The target is a KTSC domain-containing protein from the Bacteroidota/Chlorobiota group. The site combines aromatic side chains, exposed backbone and a few charged residues, mostly on strands and loops.

Target sequence: MDLKWQEIGFDSDNIERIAHDGQKLYVEFKKTGKGYYYEDVSYEIFVRIMNKEVYSKSEGKPSFGATFNMLVIKSGFIGEQYR

The binder is a 126-residue nanobody, starting as: QVQLVESGGGLVQPGGSLRLSCAASGFTFEEARGYLMGWFRQAPGQGLEAVAAINYAGTRTYYADSVKGRFTISRDNSKNTLYLQMNSLRAEDTAVYYCAALALGIVNSEDAVAYWGQGTLVTVSS

Predicted structure:
């Protein structure tokens, strides 16, 4: 699997990096090193996550975590552990 | 406080059917929309296996390969109830079945389970 990973850095406490292969969104977590993919998440959603389009009231700013939660988790996409 | 209560387990002959129910209560509005609901099972001497899961809207489902075509997951949000219809049962389906609320949309990792039910035993006699 030859993915173009985006390193999230300090923009997220929990997520190390994300990638998109044209059909799936891949997510790797910092603490566990576990990787998941979410089927049918569009590339547009991936770009919106990277752009931090959703404002977090608790953080007082645009937020990677708020965007991921809103566009992927709350939208009901299903994820599977692959690693 | 969240509670998940399973029912419908029992003894059944191979080829038979059972319908499991899971009554859910205590979720906040945000939790109810944010969790998948699913079923895990644990056969004697085995680890947990993810069986099936369904999102809040009912538009996306997951099934383990071992149950595809035989089991159907569904939910009735007006009753806060999750169902598992199990058809064409086999001896290898014998297990304790657990209702689960799943965080992060992850269907096949027990690490993602936020809340567990107590379990209901299904025995398929061979």
């Amino acid at each position: 699997m030859d993915l173009k990973w985006q390193e999230i850095g300090f923009d997220s406490d929990n997520i190390e990096r994300i990638a998109h292969d044209g059909q799936k969104l891949y997510v790797e977590f910092k603490k566990t090193g576990k990787g998941y993919y979410y089927e049918d998440v569009s590339y547009e959603i991936f770009v919106r996550i990277m752009n931090k389009e959703v404002y977090s009231k608790s953080e007082g700013k645009p937020s990677f975590g708020a965007t991921f939660n809103m566009l992927v988790i709350k939208s009901g996409f299903i994820g599977e552990q692959y690693r | 406080q969240v509670q998940l209560v399973e029912s419908g387990g029992g003894l059944v002959q191979p080829g038979g059917s059972l319908r499991l129910s899971c009554a859910a209560s205590g979720f906040t509005f945000e939790e109810a929309r944010g969790y998948l609901m699913g079923w895990f099972r644990q056969a004697p001497g085995q680890g947990l296996e993810a069986v099936a899961a369904i999102n809040y809207a009912g538009t996306r489902t997951y099934y383990a390969d071992s149950v595809k075509g035989r089991f159907t997951i569904s939910r009735d949000n007006s009753k806060n109830t999750l169902y598992l219809q199990m058809n064409s049962l086999r001896a290898e389906d014998t297990a304790v079945y657990y209702c689960a609320a799943l965080a992060l949309g992850i269907v096949n990792s027990e690490d993602a389970v936020a809340y567990w039910g107590q379990g209901t035993l299904v025995t398929v006699s061979s």

Numbering runs sequentially along each chain, without an antibody scheme. All structures and binding outcomes here are computed predictions, not laboratory measurements. Each variant changes the running best binder, initially the starting design, and is compared with it.

## Glutamine at 60

In the binder's CDR2, Arg60 forms a salt bridge with target Asp40 and rests against Phe77 and Ile78. Does glutamine in place of Arg60 leave predicted binding better or worse?

Much worse. No reliable bound arrangement emerges. Glutamine is shorter and neutral, so it probably gives up both reach and charge pairing.

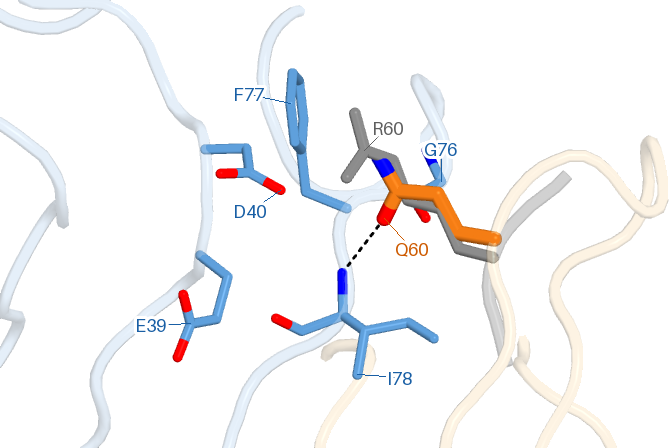
Glutamine (orange) in place of Arg60 (gray), with target residues including Asp40, Phe77 and Ile78 in blue. Only one of the repeated predictions is pictured each time, with dashes for its possible hydrogen bonds; the description keeps to bonds found in a majority of the models.

## Isoleucine at 104

In CDR3, Leu104 touches target Phe29, and its backbone hydrogen-bonds to Tyr38. How does isoleucine in place of Leu104 change predicted affinity?

It probably raises it, and the change is kept. Ile104 retains the backbone bond and leans on target Tyr36 instead, while binder Tyr62 gains contact with target Ile78, and binder Ile106 with target Glu80. The different branching may settle the loop more snugly.

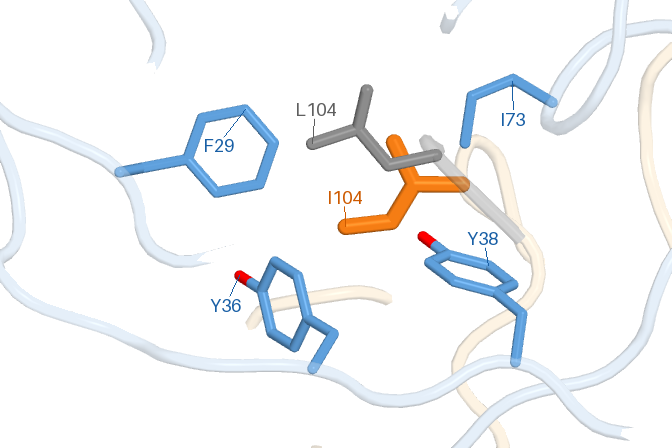
Isoleucine in place of Leu104, with target Phe29, Tyr36 and Tyr38.

## Aspartate at 107

Val107 in CDR3 pairs backbone to backbone with target Gly79. How would you describe the modelled impact of aspartate in place of Val107?

Strongly negative, most likely. The binder cannot be placed with confidence. A charge beside this backbone pairing may be costly to shield from water, and nearby target Glu80 could repel it.

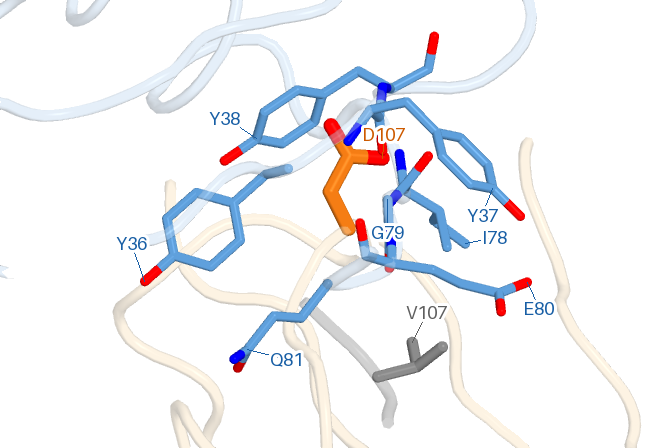
Aspartate in place of Val107, overlaid on the earlier pose, with target Ile78, Gly79 and Glu80.

## Tyrosine at 104, leucine at 112

Ile104 contacts target Tyr36 and Tyr38, while Ala112, also in CDR3, has no steady partner. Do tyrosine in place of Ile104 and leucine in place of Ala112 reduce predicted binding?

No, they increase it, and both carry forward. Tyr104 meets target Phe29 and keeps the backbone bond to Tyr38, while Leu112 reaches target Phe29, Thr32 and Tyr36. The larger side chains plausibly cover this aromatic patch better, though this variant cannot divide the credit.

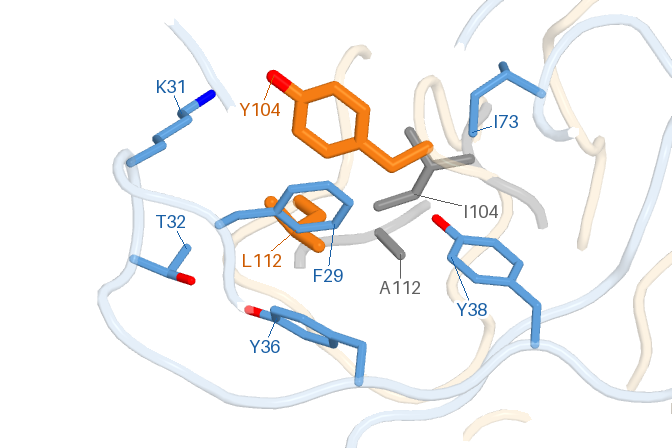
Tyrosine in place of Ile104 and leucine in place of Ala112, with target Phe29, Thr32 and Tyr36.

## Histidine at 55, tyrosine at 60

In CDR2, Asn55 touches target Gly76 and hydrogen-bonds to its backbone, while Arg60 engages target Asp40, Phe77 and Ile78. Is modelled binding better or worse with histidine in place of Asn55 and tyrosine in place of Arg60?

Worse. Both new rings touch target Ile78, and His55 still meets target Gly76, but the hydrogen bond and salt bridge disappear, as does binder Val107's bond to target Gly79. Ring packing apparently cannot replace these polar links.

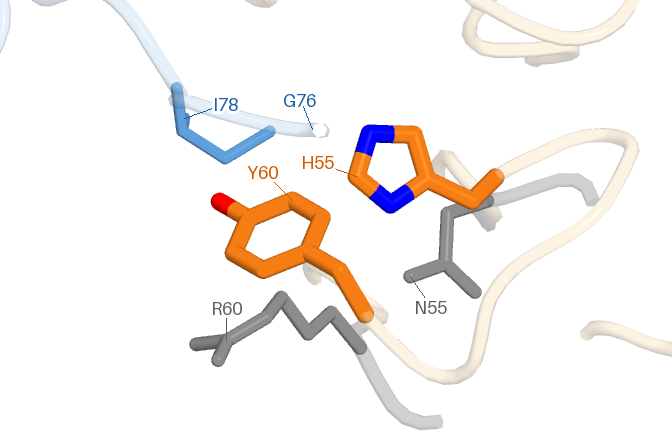
Histidine in place of Asn55 and tyrosine in place of Arg60, with target Gly76 and Ile78 and the old binder overlaid on the new pose.

## Valine at 104

Tyr104 lies against target Phe29 and bonds through its backbone to Tyr38. How does valine in place of Tyr104 change expected affinity?

It probably lowers it sharply, and no dependable complex results. Since the similarly branched isoleucine is tolerated, valine may simply be too small to reach the aromatic patch.

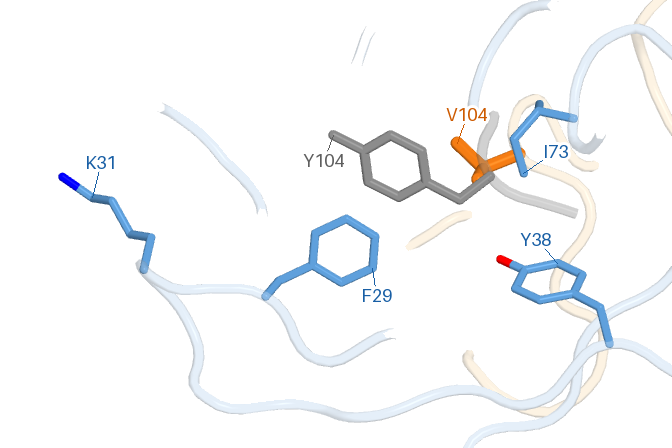
Valine in place of Tyr104, with target Phe29, Tyr38 and Ile73.

## Tryptophan at 33

Arg33 in CDR1 makes no lasting target contact. What is the predicted impact of tryptophan in place of Arg33?

Negligible, most likely, so the running best stands. Binder Val107 gains contact with target Ile78, but tryptophan finds no partner, presumably because it lies outside the interface.

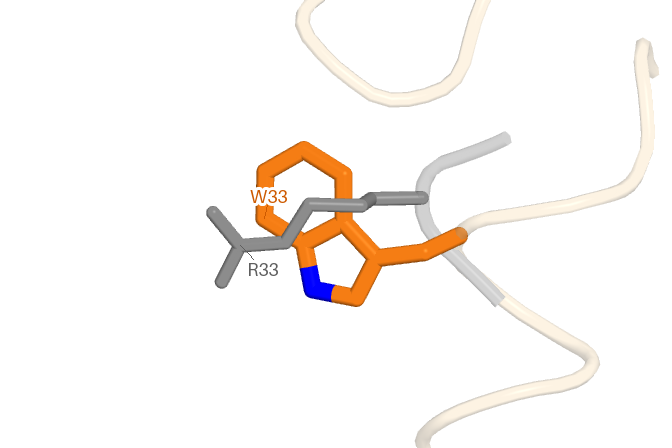
Tryptophan in place of Arg33, with no target residue close enough to draw.

## Glutamine at 55, isoleucine at 109

Asn55 hydrogen-bonds to target Gly76, and CDR3's Ser109 to target Gln81. Do glutamine in place of Asn55 and isoleucine in place of Ser109 reduce computed binding?

Yes, greatly, leaving the binder's placement uncertain. Glutamine may overshoot its partner, and isoleucine has no hydroxyl for hydrogen bonding. Either or both could be responsible.

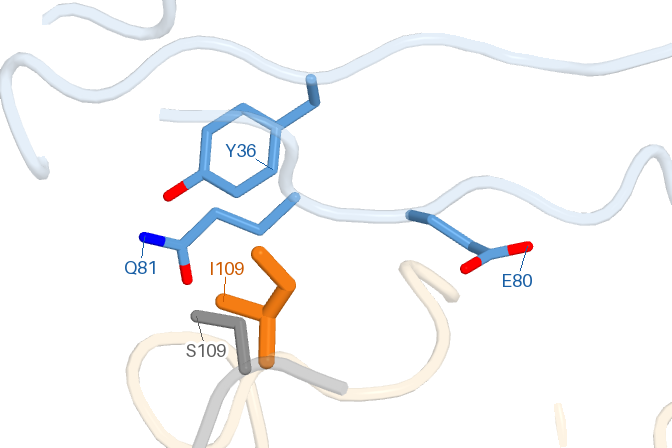
Isoleucine in place of Ser109, overlaid on the earlier pose, with target Tyr36, Glu80 and Gln81.

## Tryptophan at 60, aspartate at 103

Arg60 contacts target Asp40, Phe77 and Ile78, while CDR3's Ala103 only grazes target Ile73. Do tryptophan in place of Arg60 and aspartate in place of Ala103 leave predicted binding better or worse?

Far worse. Trp60 retains only target Ile78, Asp103 has no steady partner, and binder Asn55 lets go of target Gly76. A loosened CDR2 is a plausible cause, though the aspartate may also contribute.

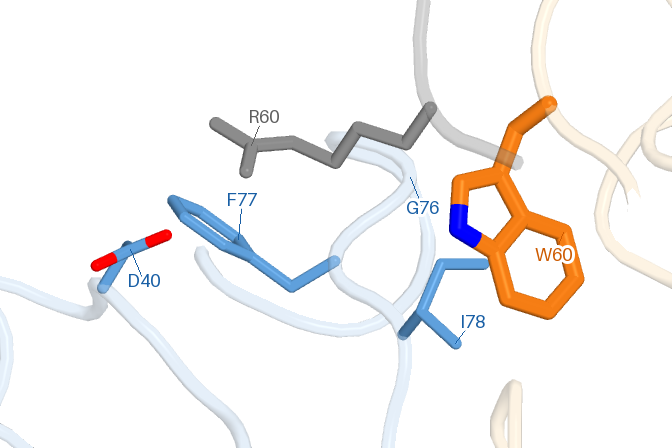
Tryptophan in place of Arg60, with target Asp40, Gly76, Phe77 and Ile78.

## Glycine at 104

Tyr104 offers its side chain to target Phe29 and its backbone to Tyr38. How does glycine in place of Tyr104 change modelled affinity?

It probably lowers it substantially. The backbone bond survives, but the Phe29 contact goes, and binder Leu112 loses target Phe29 and Thr32. A bulky side chain here seems to support neighbouring packing as well.

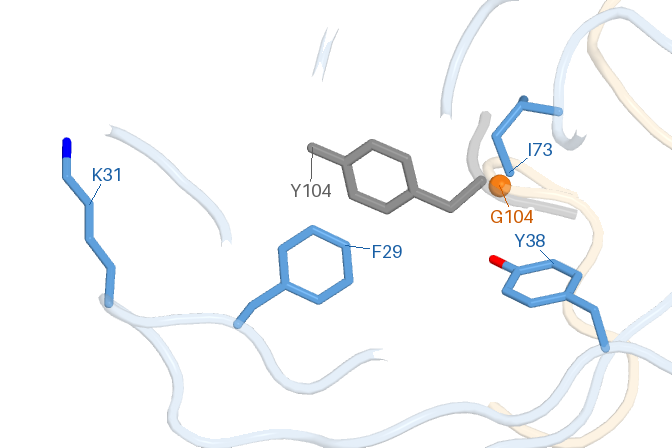
Glycine in place of Tyr104, with target Phe29, Tyr38 and Ile73.

## Leucine at 109, serine at 112

Ser109 hydrogen-bonds to target Gln81, and Leu112 covers target Phe29, Thr32 and Tyr36. How would you describe the predicted impact of leucine in place of Ser109 and serine in place of Leu112?

Very negative, most likely, with no trustworthy bound structure. The pair presumably sacrifices both a hydrogen bond and hydrophobic cover, and their effects cannot be separated.

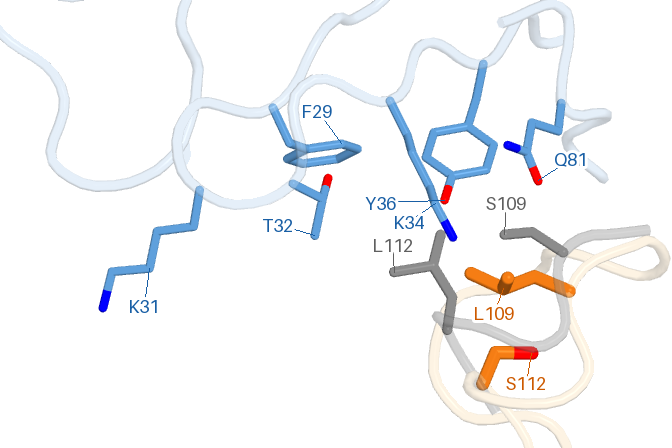
Leucine in place of Ser109 and serine in place of Leu112, with target Phe29, Tyr36 and Gln81.

## Tyrosine at 55

Asn55 sits against target Gly76, bonded to its backbone. Does tyrosine in place of Asn55 reduce expected binding?

Yes, by a wide margin. Tyr55 hydrogen-bonds to the backbone of target Lys74 and Gly76, but binder Arg60 trades its salt bridge with target Asp40 for a bond to Gly76. Despite the added bonds, the ring may be too bulky beside this loop.

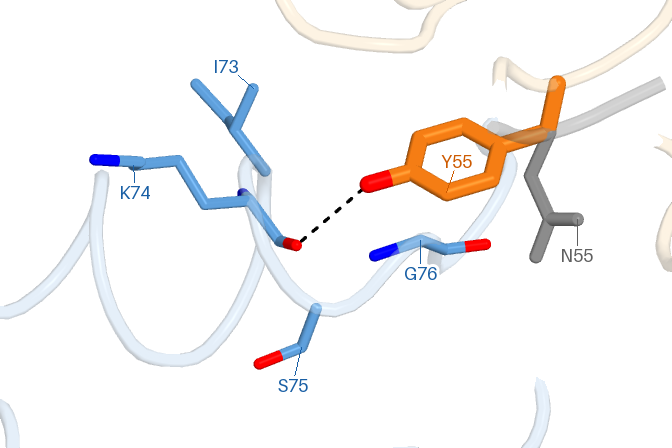
Tyrosine in place of Asn55, with target Lys74, Ser75 and Gly76.

## Tryptophan at 60

Arg60 pairs with target Asp40 and lies along Phe77 and Ile78. Is predicted binding better or worse with tryptophan in place of Arg60 alone?

Much worse, so this change needs no aspartate at 103 to do harm. Trp60 touches only target Ile78, and binder Asn55 again loses target Gly76. A broad, neutral ring seems a poor substitute for a flexible, charged side chain.

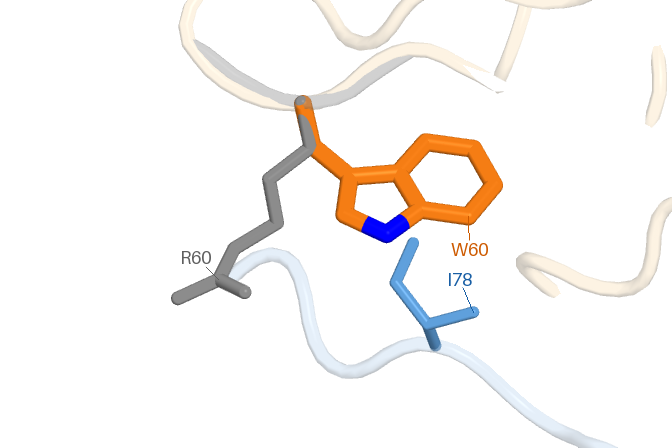
Tryptophan in place of Arg60, with target Ile78 and the old binder overlaid on the new pose.

## Serine at 102

Leu102 in CDR3 has no steady contact with the target. How does serine in place of Leu102 change predicted affinity?

It probably raises it, and this becomes the running best. Ser102 has no partner either, but binder Glu30 gains a salt bridge with target Lys74. Binder Ile106 exchanges target Glu80 for Phe29, and binder Val107 meets target Ile78. The benefit looks indirect, perhaps arising through loop shape.

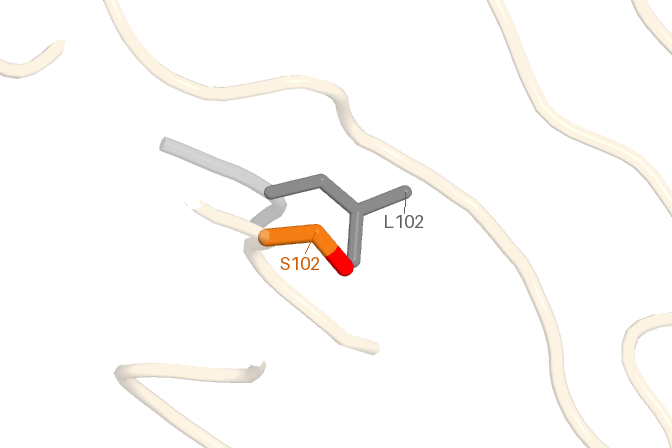
Serine in place of Leu102, with no target residue close enough to draw.

## Leucine at 104, alanine at 112

Tyr104 now hydrogen-bonds to target Asn14 besides contacting Phe29 and Tyr38, and Leu112 covers target Phe29, Thr32 and Tyr36. What is the computed impact of leucine in place of Tyr104 and alanine in place of Leu112?

Strongly negative, most likely. Leu104 keeps target Phe29 and Tyr38 and adds Ile73, but loses Asn14. Ala112 has no steady contact, and binder Ile106 leaves target Phe29. Thinner cover of the aromatic patch may explain the loss.

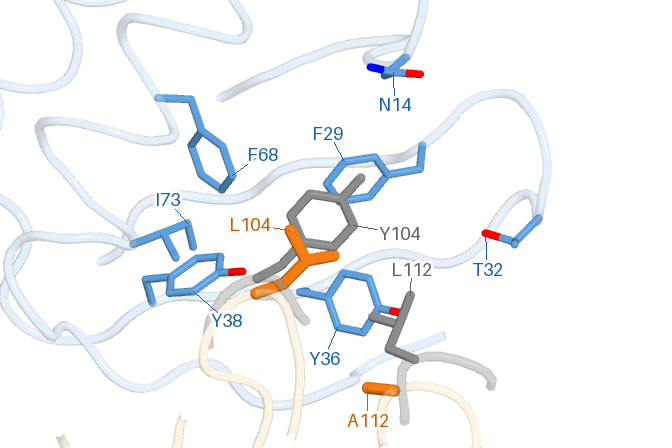
Leucine in place of Tyr104 and alanine in place of Leu112, with target Asn14, Phe29, Tyr36 and Ile73.

## Alanine at 112

Leu112 spans target Phe29, Thr32 and Tyr36. Does alanine in place of Leu112, by itself, reduce predicted binding?

Yes, severely. Alanine loses those contacts, and binder Ile106 slips off target Tyr38 and Gly79, although binder Ser109 gains a bond to target Tyr36. Leucine's reach appears important even with Tyr104 present.

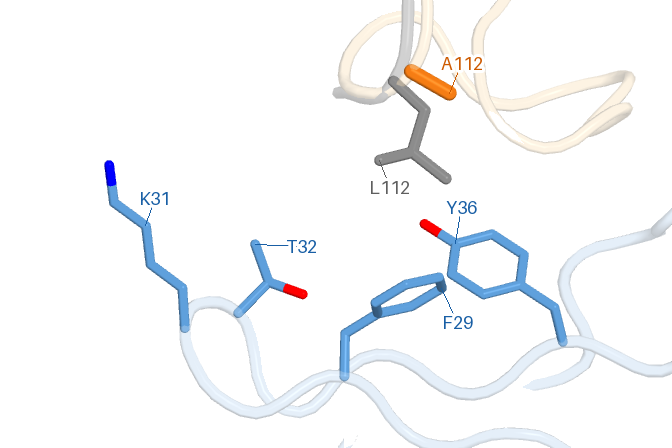
Alanine in place of Leu112, with target Phe29, Thr32 and Tyr36.

## Phenylalanine at 55

Asn55 hydrogen-bonds to the backbone of target Gly76. Does phenylalanine in place of Asn55 leave modelled binding better or worse?

Far worse. Phe55 lies along target Lys74, Ser75 and Gly76 without that bond. Because tyrosine keeps the bond and also fares badly, bulk is the likelier shared problem.

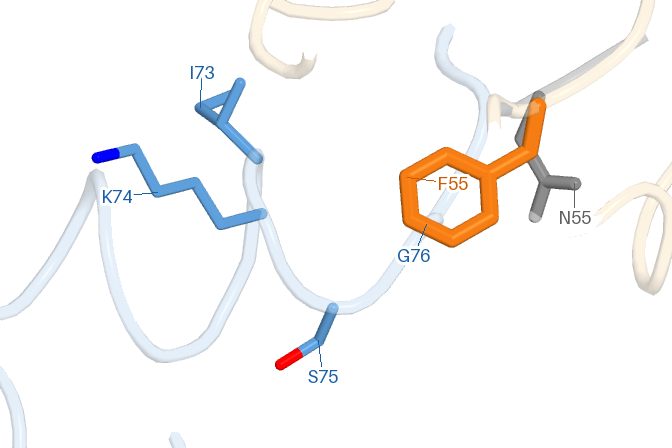
Phenylalanine in place of Asn55, with target Lys74, Ser75 and Gly76.

## Alanine at 104, lysine at 105

Tyr104 engages target Asn14, Phe29 and Tyr38, while Gly105 pairs with the backbone of target Gly79. How do alanine in place of Tyr104 and lysine in place of Gly105 change expected affinity?

They probably lower it steeply, and no convincing complex forms in the prediction. Alanine removes the ring and lysine may crowd the backbone pairing, but neither effect is isolated.

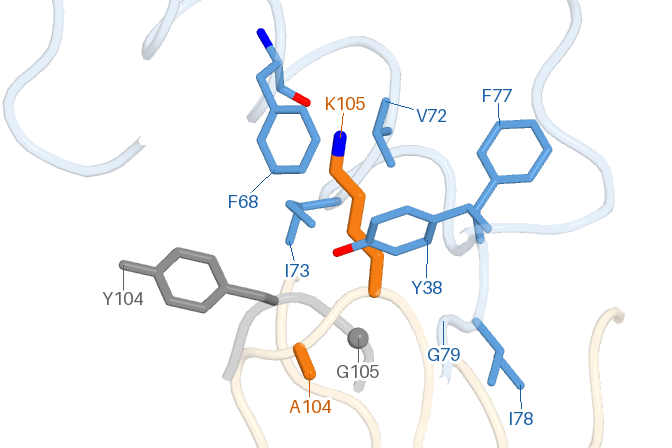
Alanine in place of Tyr104 and lysine in place of Gly105, overlaid on the earlier pose, with target Tyr38, Ile73 and Gly79.

## Histidine at 108

Asn108 in CDR3 touches target Glu80 and Gln81, hydrogen-bonding to the latter's backbone. How would you describe the predicted impact of histidine in place of Asn108?

Negative, most likely. His108 keeps only target Glu80, and the salt bridge from binder Glu30 to target Lys74 also goes. The ring probably cannot reproduce asparagine's bonding geometry.

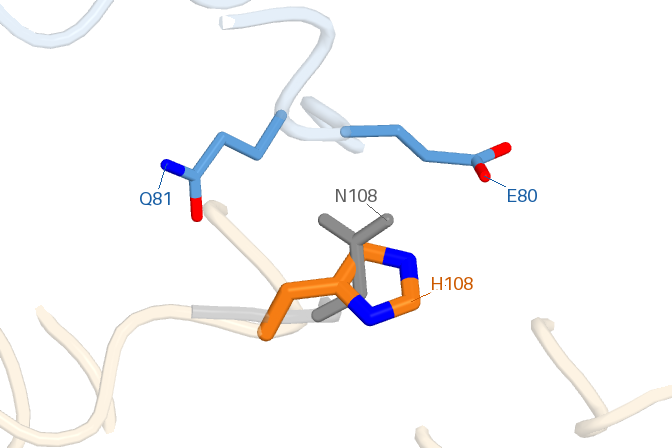
Histidine in place of Asn108, with target Glu80 and Gln81.

## What does this target want from a binder?

The best design overall carries serine in place of Leu102, tyrosine in place of Leu104 and leucine in place of Ala112. It is predicted to bind far better than the start, with a confidently modelled interface.

Its sequence is: QVQLVESGGGLVQPGGSLRLSCAASGFTFEEARGYLMGWFRQAPGQGLEAVAAINYAGTRTYYADSVKGRFTISRDNSKNTLYLQMNSLRAEDTAVYYCAASAYGIVNSEDLVAYWGQGTLVTVSS

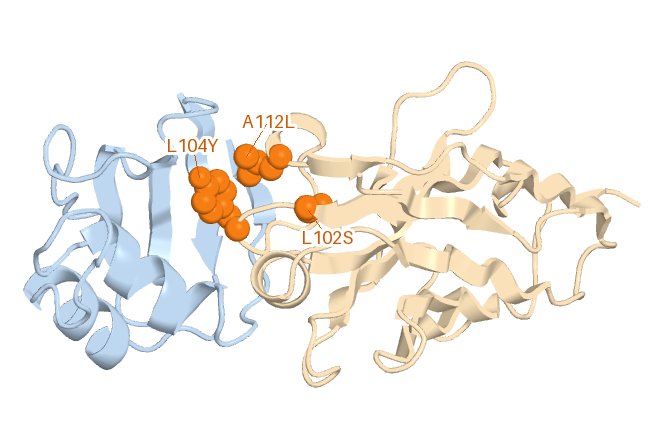
The whole final complex, with the target pale blue, the binder pale orange and the changed side chains as orange spheres.

The predictions favor generous hydrophobic cover of target Phe29 and Tyr36, supplied by binder Tyr104, Ile106 and Leu112. Next to this patch, they favor Gly105 and a nonpolar Val107 pairing with the backbone of target Gly79. Small polar Asn108 and Ser109 bond to target Gln81, while binder Asp111 and Glu30 pair with target Lys34 and Lys74, respectively. Binder Ser102 seems to help indirectly.

In CDR2, they favor compact Asn55 against target Gly76 and long, flexible Arg60 along target Phe77 and Ile78. The salt bridge to target Asp40 is absent from the final model, so arginine's shape may matter as much as its charge.

They disfavor rings at binder positions 55 and 60, glutamine at 60, small side chains at 104 or 112, aspartate at 107 and histidine at 108. Added contacts alone do not ensure better predicted binding.